# Tuning a minibinder against a PadR domain protein

The target is the transcription regulator PadR N-terminal domain-containing protein from Pseudonocardiaceae.

Target sequence: MATLEPRNFLQPCLLLLLRERPDHGYDLAVRLRPMHDGEGDAGGVYRALRALERQGLVHSEWETSDVGPARRTYHITPAGQACLETQVLVLEHVHEALHVFLERYAALDTATHGRARR

Starting binder sequence: PPHIDYDEVFAALKRRFSRAEDPNIAEWARFFAENPEEFAGWTLADLVFYAAFQLDALIEEADERRGIKPPQ

Computed backbone of the complex, before any changes:
Amino acid sequence: MATLEPRNFLQPCLLLLLRERPDHGYDLAVRLRPMHDGEGDAGGVYRALRALERQGLVHSEWETSDVGPARRTYHITPAGQACLETQVLVLEHVHEALHVFLERYAALDTATHGRARR
Amino acid sequence: PPHIDYDEVFAALKRRFSRAEDPNIAEWARFFAENPEEFAGWTLADLVFYAAFQLDALIEEADERRGIKPPQ
């Protein structure tokens, strides 16, 4: 339990972004930053996309470009969409628990604790 | 205006993607060098990051043709 983030949070973030629209990896890495504030390098995002494709949750194909090298474009699959829906339910439960935790902590901040402890 | 040096970019890409074939690296290095206004202000690290999504995929496809599979 070294982190408070949901386990494998990168996976649902990528599925969400691809549910919004198909995209190539560079743009996904840029779009990812507001939701996943770790320093994701290209290798980490690429490895996550390849793992999702091996699981059948995304599909990719080469897209040609008039002005540069071809780029690999990723699409969410129907299995990926179903997986995302399941992950959203888990995230909703985590969100509610975090909300309750923070509300109870905030209530302590308004209380006066006049006794020194040490 | 700053220019993107083909040889410098090629060397950076080859260090990062040593298993990529030279023609694929040359294609990216040429693309960057021929479009310096598009990549104005980009560092070598930015250019490597941009190319990684294609170059890593090409390496993996070549590995699969040779029967090389990544470990679990």
């Amino acid at each position: 339990m070294a982190t408070l983030e949901p386990r494998n949070f990168l996976q649902p973030c990528l599925l969400l972004l691809l549910r919004e629209r198909p995209d190539h990896g560079y743009d996904l890495a840029v779009r990812l930053r507001p939701m996943h504030d770790g320093e994701g390098d290209a290798g980490g995002v690429y490895r996550a996309l390849r793992a999702l494709e091996r699981q059948g949750l995304v599909h990719s194909e080469w897209e040609t470009s008039d002005v540069g090298p071809a780029r690999r474009t990723y699409h969410i699959t129907p299995a990926g969409q179903a997986c995302l829906e399941t992950q959203v339910l888990v995230l909703e439960h985590v969100h509610e628990a975090l909300h309750v935790f923070l509300e109870r902590y905030a209530a302590l901040d308004t209380a006066t604790h006049g006794r020194a402890r040490r | 205006p700053p220019h993107i040096d083909y040889d410098e970019v090629f060397a950076a890409l080859k260090r990062r993607f040593s298993r990529a074939e030279d023609p694929n690296i040359a294609e990216w290095a040429r693309f960057f060098a021929e479009n310096p206004e598009e990549f104005a202000g980009w560092t070598l690290a930015d250019l490597v990051f941009y190319a990684a999504f294609q170059l890593d995929a090409l390496i993996e496809e070549a590995d699969e043709r040779r029967g090389i599979k990544p470990p679990q």

All structures and effects on binding described here are predicted by computation, and none has been measured in a laboratory.

## The target's P69 loop and its surface around Y26

Trial 1 makes the mutation F31R in binder helix 2, and predicted affinity decreases relative to the parent, meaning the best design so far. The binder's F31 rests against V67, G68 and P69 in a target loop, whereas the arginine variant cannot be placed reliably. These loop residues offer a flat ring some nonpolar surface, which probably suits a flexible, charged side chain less well.

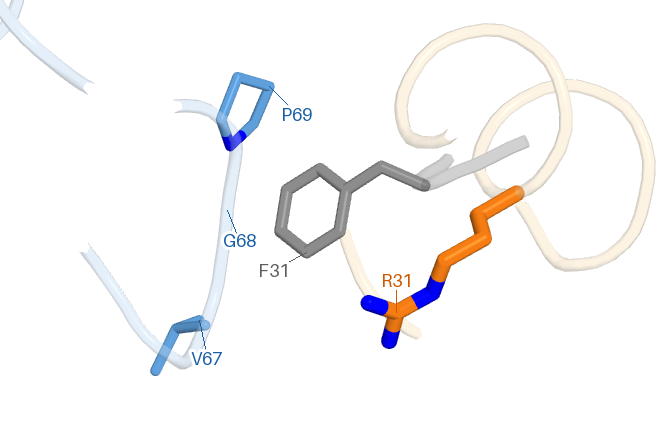
F31R beside target V67, G68 and P69, with the old side chain in gray, the new one in orange and target residues in blue. The close-ups each come from a single predicted structure, whose polar contacts are dashed; a bond that most other predictions lack is treated as absent in the text.

In trial 2, F53L in binder helix 3 comes out behind in the prediction. The parent's F53 packs against G25, Y26, V45 and Y46 on the target's helices. Leucine's contacts are uncertain, but the result suggests that being hydrophobic is not enough to replace a ring lying against tyrosines.

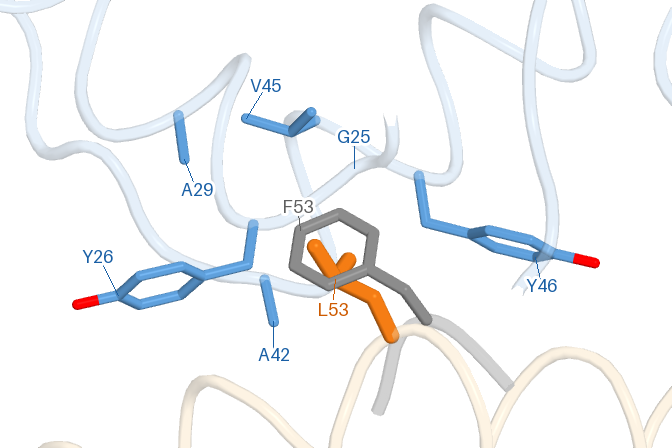
F53L with target G25, Y26, A29, A42, V45 and Y46.

F53R, in trial 3, is also predicted to diminish binding. The ring that met target Y26 and Y46 is gone, and no dependable arrangement emerges for arginine. A positive charge may be hard to accommodate on this largely nonpolar patch.

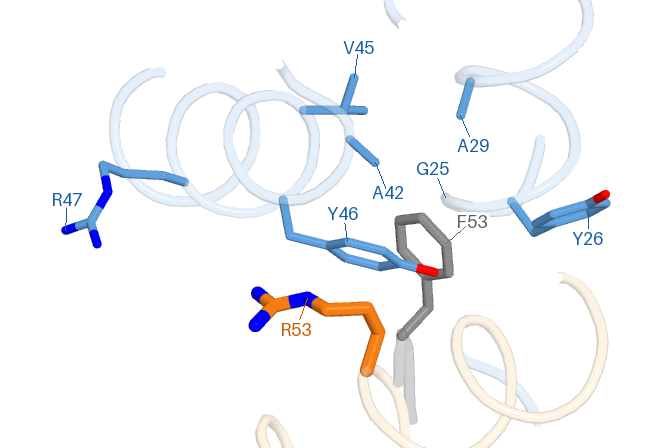
F53R among target residues including Y26, V45, Y46 and R47.

Trial 4 tries F31I, and predicted affinity falls. The model leaves open where isoleucine would sit. Since both a charged and a branched nonpolar replacement lose ground, the target's V67–P69 stretch seems to favor the broad, flat shape of phenylalanine.

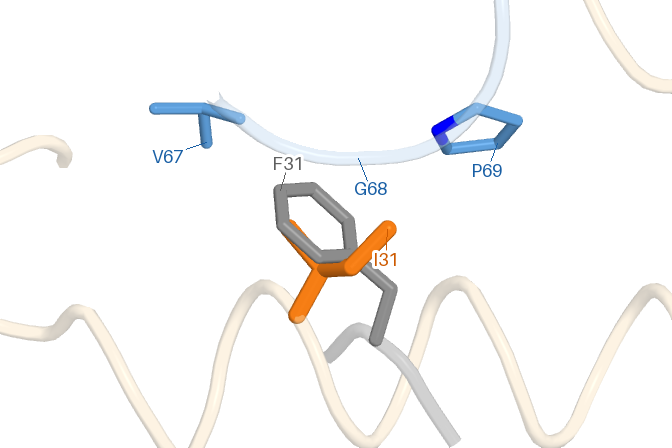
F31I next to target V67, G68 and P69.

## Binder helices 1 and 3

Trial 5 introduces R16T in binder helix 1 and comes out behind in the prediction. R16 has no persistent contact with the target, and the threonine variant has no trustworthy placement, so the contacts do not explain the loss.

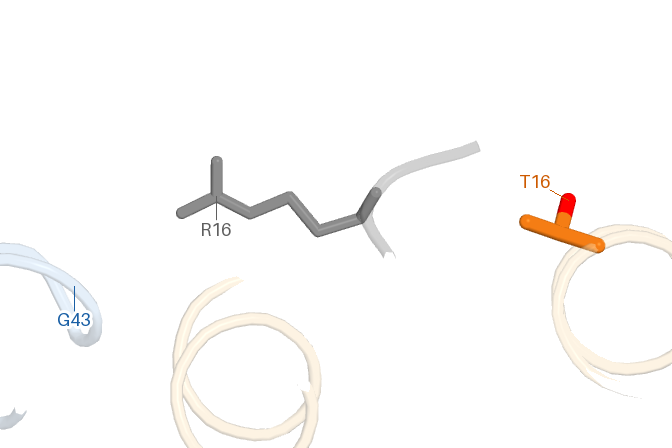
R16T near target G43, with the variant overlaid on the parent's pose.

With F53N in trial 6, predicted affinity decreases. Asparagine is small and polar, and presumably cannot reproduce the ring's packing against target G25, Y26, V45 and Y46. Its position is too uncertain to identify any compensating interaction.

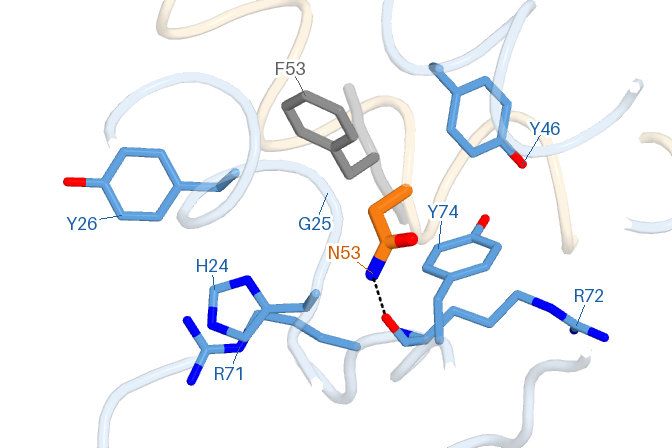
F53N with target residues including G25, Y26, Y46 and R71.

Trial 7, R16Q, is predicted to diminish binding. Glutamine keeps more of arginine's length than threonine does, but it too is neutral. Again there is no stable contact in the parent, or reliable geometry in the variant, to account for the result.

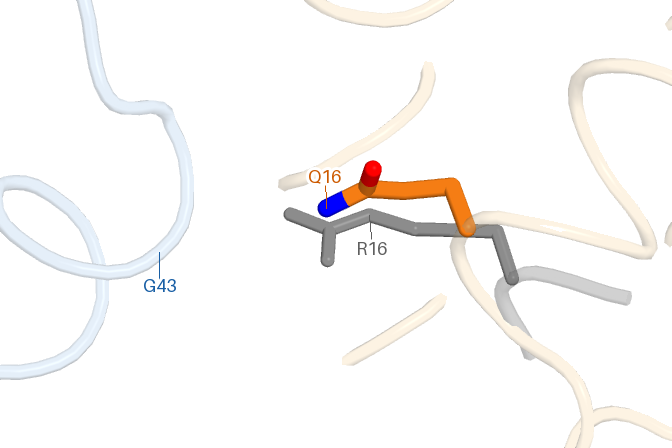
R16Q shown with target G43.

R16N likewise falls behind in the prediction in trial 8. This shorter amide also leaves the binding geometry unresolved. The neutral, polar replacements all fare worse than R16, which hints that hydrogen-bonding ability alone cannot substitute for it.

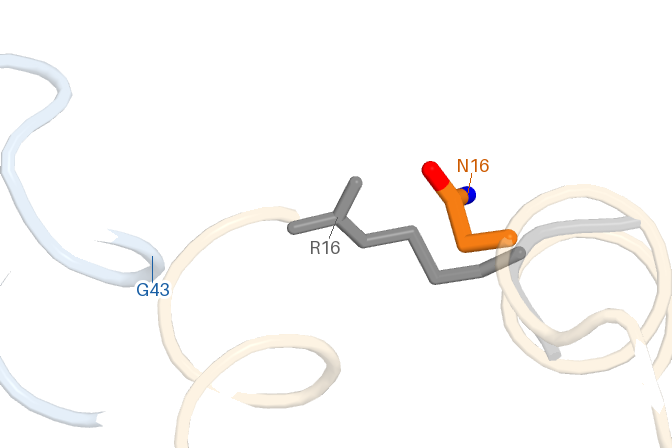
R16N shown with target G43.

Trial 9 places Q54R in binder helix 3, and predicted affinity drops. The parent's Q54 lies against target W62 and hydrogen-bonds to the backbone of target A70. Arginine's contacts cannot be assigned with confidence, although repulsion from the nearby target R71 and R72 is a plausible cost.

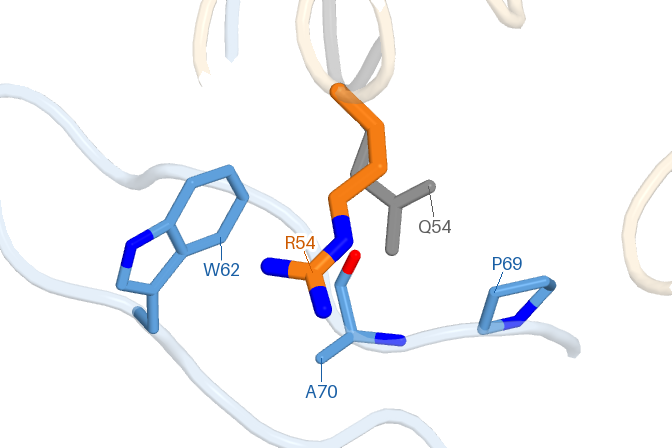
Q54R beside target W62, P69 and A70.

In trial 10, R16K leaves predicted affinity essentially unchanged, and the parent is retained. Like arginine, lysine makes no lasting contact with the target. It is the only replacement tried here that keeps the positive charge and the only one that holds level, so charge may matter, perhaps through the binder's own fold.

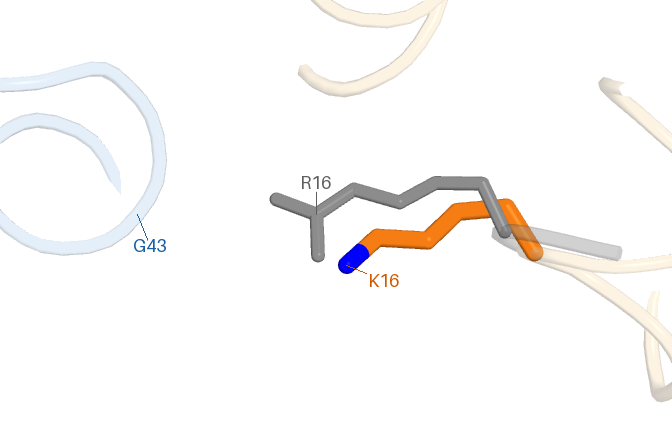
R16K shown with target G43.

Trial 11, F53D, comes out about even in the prediction and is not carried forward. The ring's packing on target G25, Y26, V45 and Y46 gives way to a salt bridge with target R71. That charge pair may offset the lost packing, a trade unavailable to leucine, arginine or asparagine. Similar outcomes can thus rest on quite different interactions.

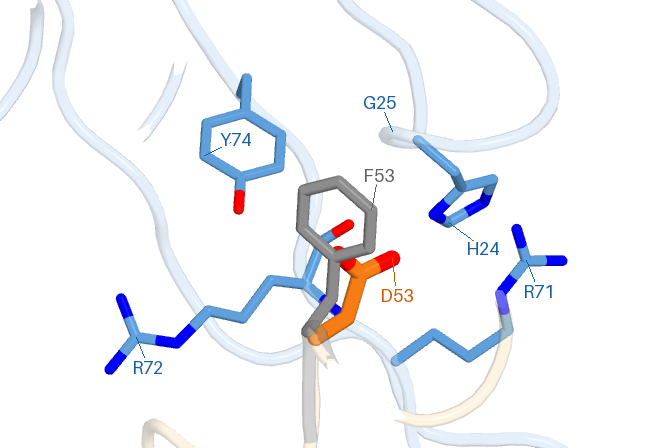
F53D with target H24, G25, R71, R72 and Y74, with the parent binder overlaid on the new pose.

## Binder helix 2 beside target P69

E27F, in trial 12, is predicted to diminish binding, so the starting design remains the parent. The binder's E27 touches target P69, while the phenylalanine variant finds no well-defined placement. Aromatic rings often pack well on proline, and the contacts do not reveal why this one fails to help.

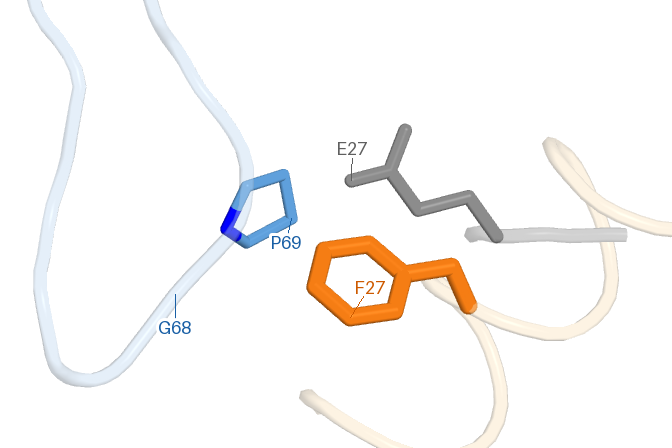
E27F next to target G68 and P69.

## The target helix bearing Y46 and R50

Trial 13 makes E60D in binder helix 3, and predicted affinity increases greatly. This variant becomes the parent. Aspartate keeps glutamate's hydrogen bond to target Y46, along with its packing and salt bridge to target R50, and now packs against Y46 as well. Elsewhere, binder Q54 gains contact with target R71 and loses its hydrogen bond to the A70 backbone.

Aspartate carries the same charge on a side chain one methylene shorter. It may let the helices sit more snugly while giving up less flexibility on binding, though the contact changes are modest for so large an effect.

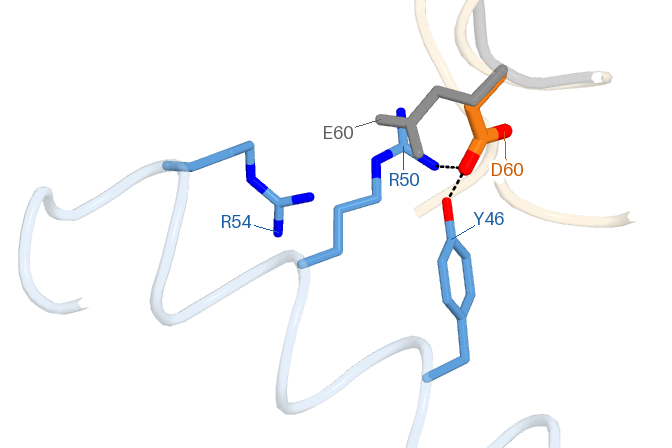
E60D with target Y46, R50 and R54.

In trial 14, D56Y is predicted to boost binding, and it joins E60D in the parent. Binder D56 touched only target Y46, whereas tyrosine extends over A42 and G43 too. Binder F53 also picks up contact with target A29. Alanine and glycine leave a helix surface relatively open, and a broad ring probably covers it better than a short, charged side chain.

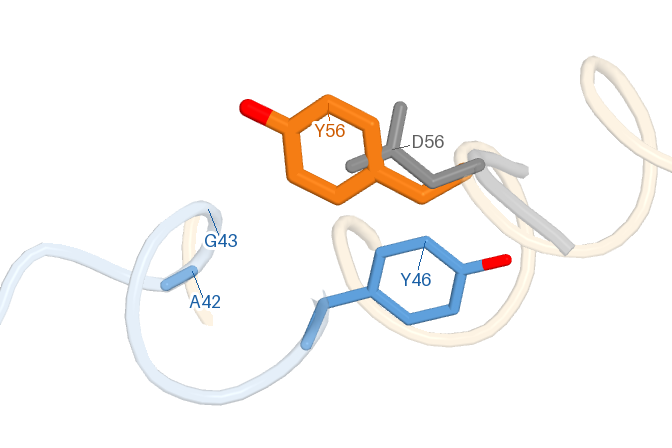
D56Y beside target A42, G43 and Y46.

## The target strands bearing W62, R71 and R72

Q54D comes out ahead in the prediction in trial 15 and is kept. Aspartate preserves the parent's packing against target W62 and R71, and adds a salt bridge to R71 and a hydrogen bond to the backbone of target R72. Target R71 also gains packing from binder W28 and a backbone hydrogen bond with binder Y50. A short acid appears to complement this basic patch, and may hold R71 where other binder residues can reach it.

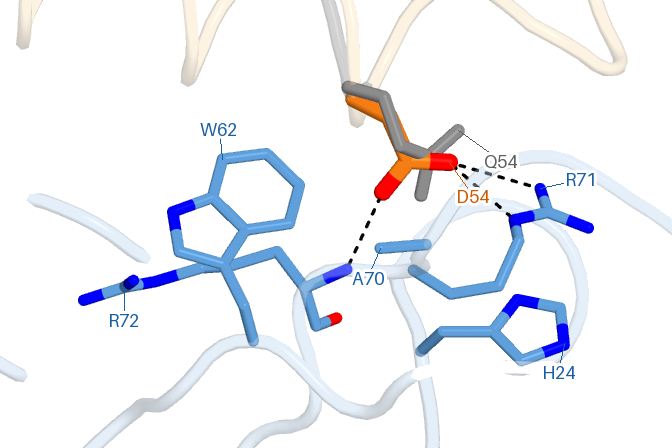
Q54D with target H24, W62, A70, R71 and R72.

Trial 16 applies D54Y to this new parent, and predicted affinity decreases sharply, so D54 stays. Tyrosine lies against target W62, P69 and A70, but gives up aspartate's interactions with R71 and the R72 backbone. The backbone hydrogen bond between binder Y50 and target R71 disappears too. Ring packing apparently cannot repay the loss of this polar network.

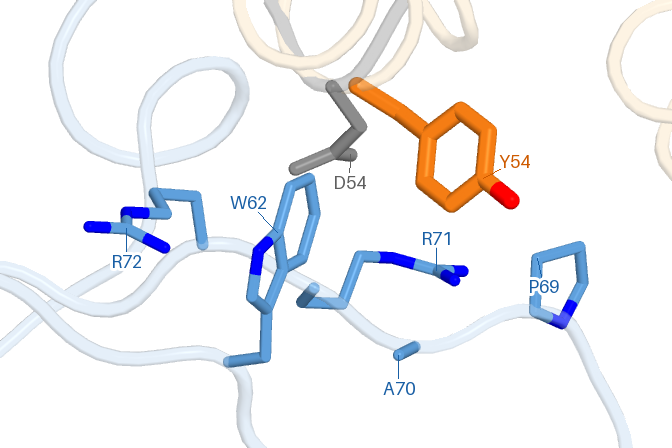
D54Y with target W62, P69, A70, R71 and R72.

## The whole interface

The best design of the series combines Q54D, D56Y and E60D. It comes out far ahead of the start in the prediction, and its interface is modelled with confidence.

Final binder sequence: PPHIDYDEVFAALKRRFSRAEDPNIAEWARFFAENPEEFAGWTLADLVFYAAFDLYALIDEADERRGIKPPQ

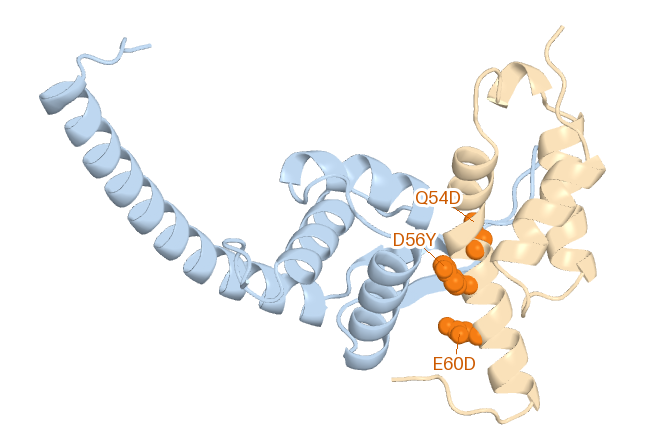
The final complex, with the target in pale blue, the binder in pale orange and side chains that differ from the start as orange spheres.

The predictions favor a binder whose helix 3 presents short acids to the target's arginines: D54 for R71 and the neighboring backbone, and D60 for R50 and the nearby Y46. Binder E61 and E64 also form salt bridges, with target R72 and R50 respectively, though neither position was varied.

On less polar surfaces, the predictions favor aromatic rings: binder F31 on the target's V67–P69 loop, F53 against target Y26 and Y46, and Y56 over target A42 and G43. Aspartate at binder position 53 is a comparable alternative with no predicted gain. Binder W28, F49 and Y50 add further aromatic contacts whose importance is untested. Position 16 fares best with arginine or lysine, despite having no steady partner on the target.

In the binder, the predictions argue against neutral polar residues at 16, phenylalanine at 27, arginine or isoleucine at 31, leucine, arginine or asparagine at 53, and arginine or tyrosine at 54. Overall, they favor rings where the target offers nonpolar surface and compact acids where it offers positive charge beside a hydrogen-bond donor.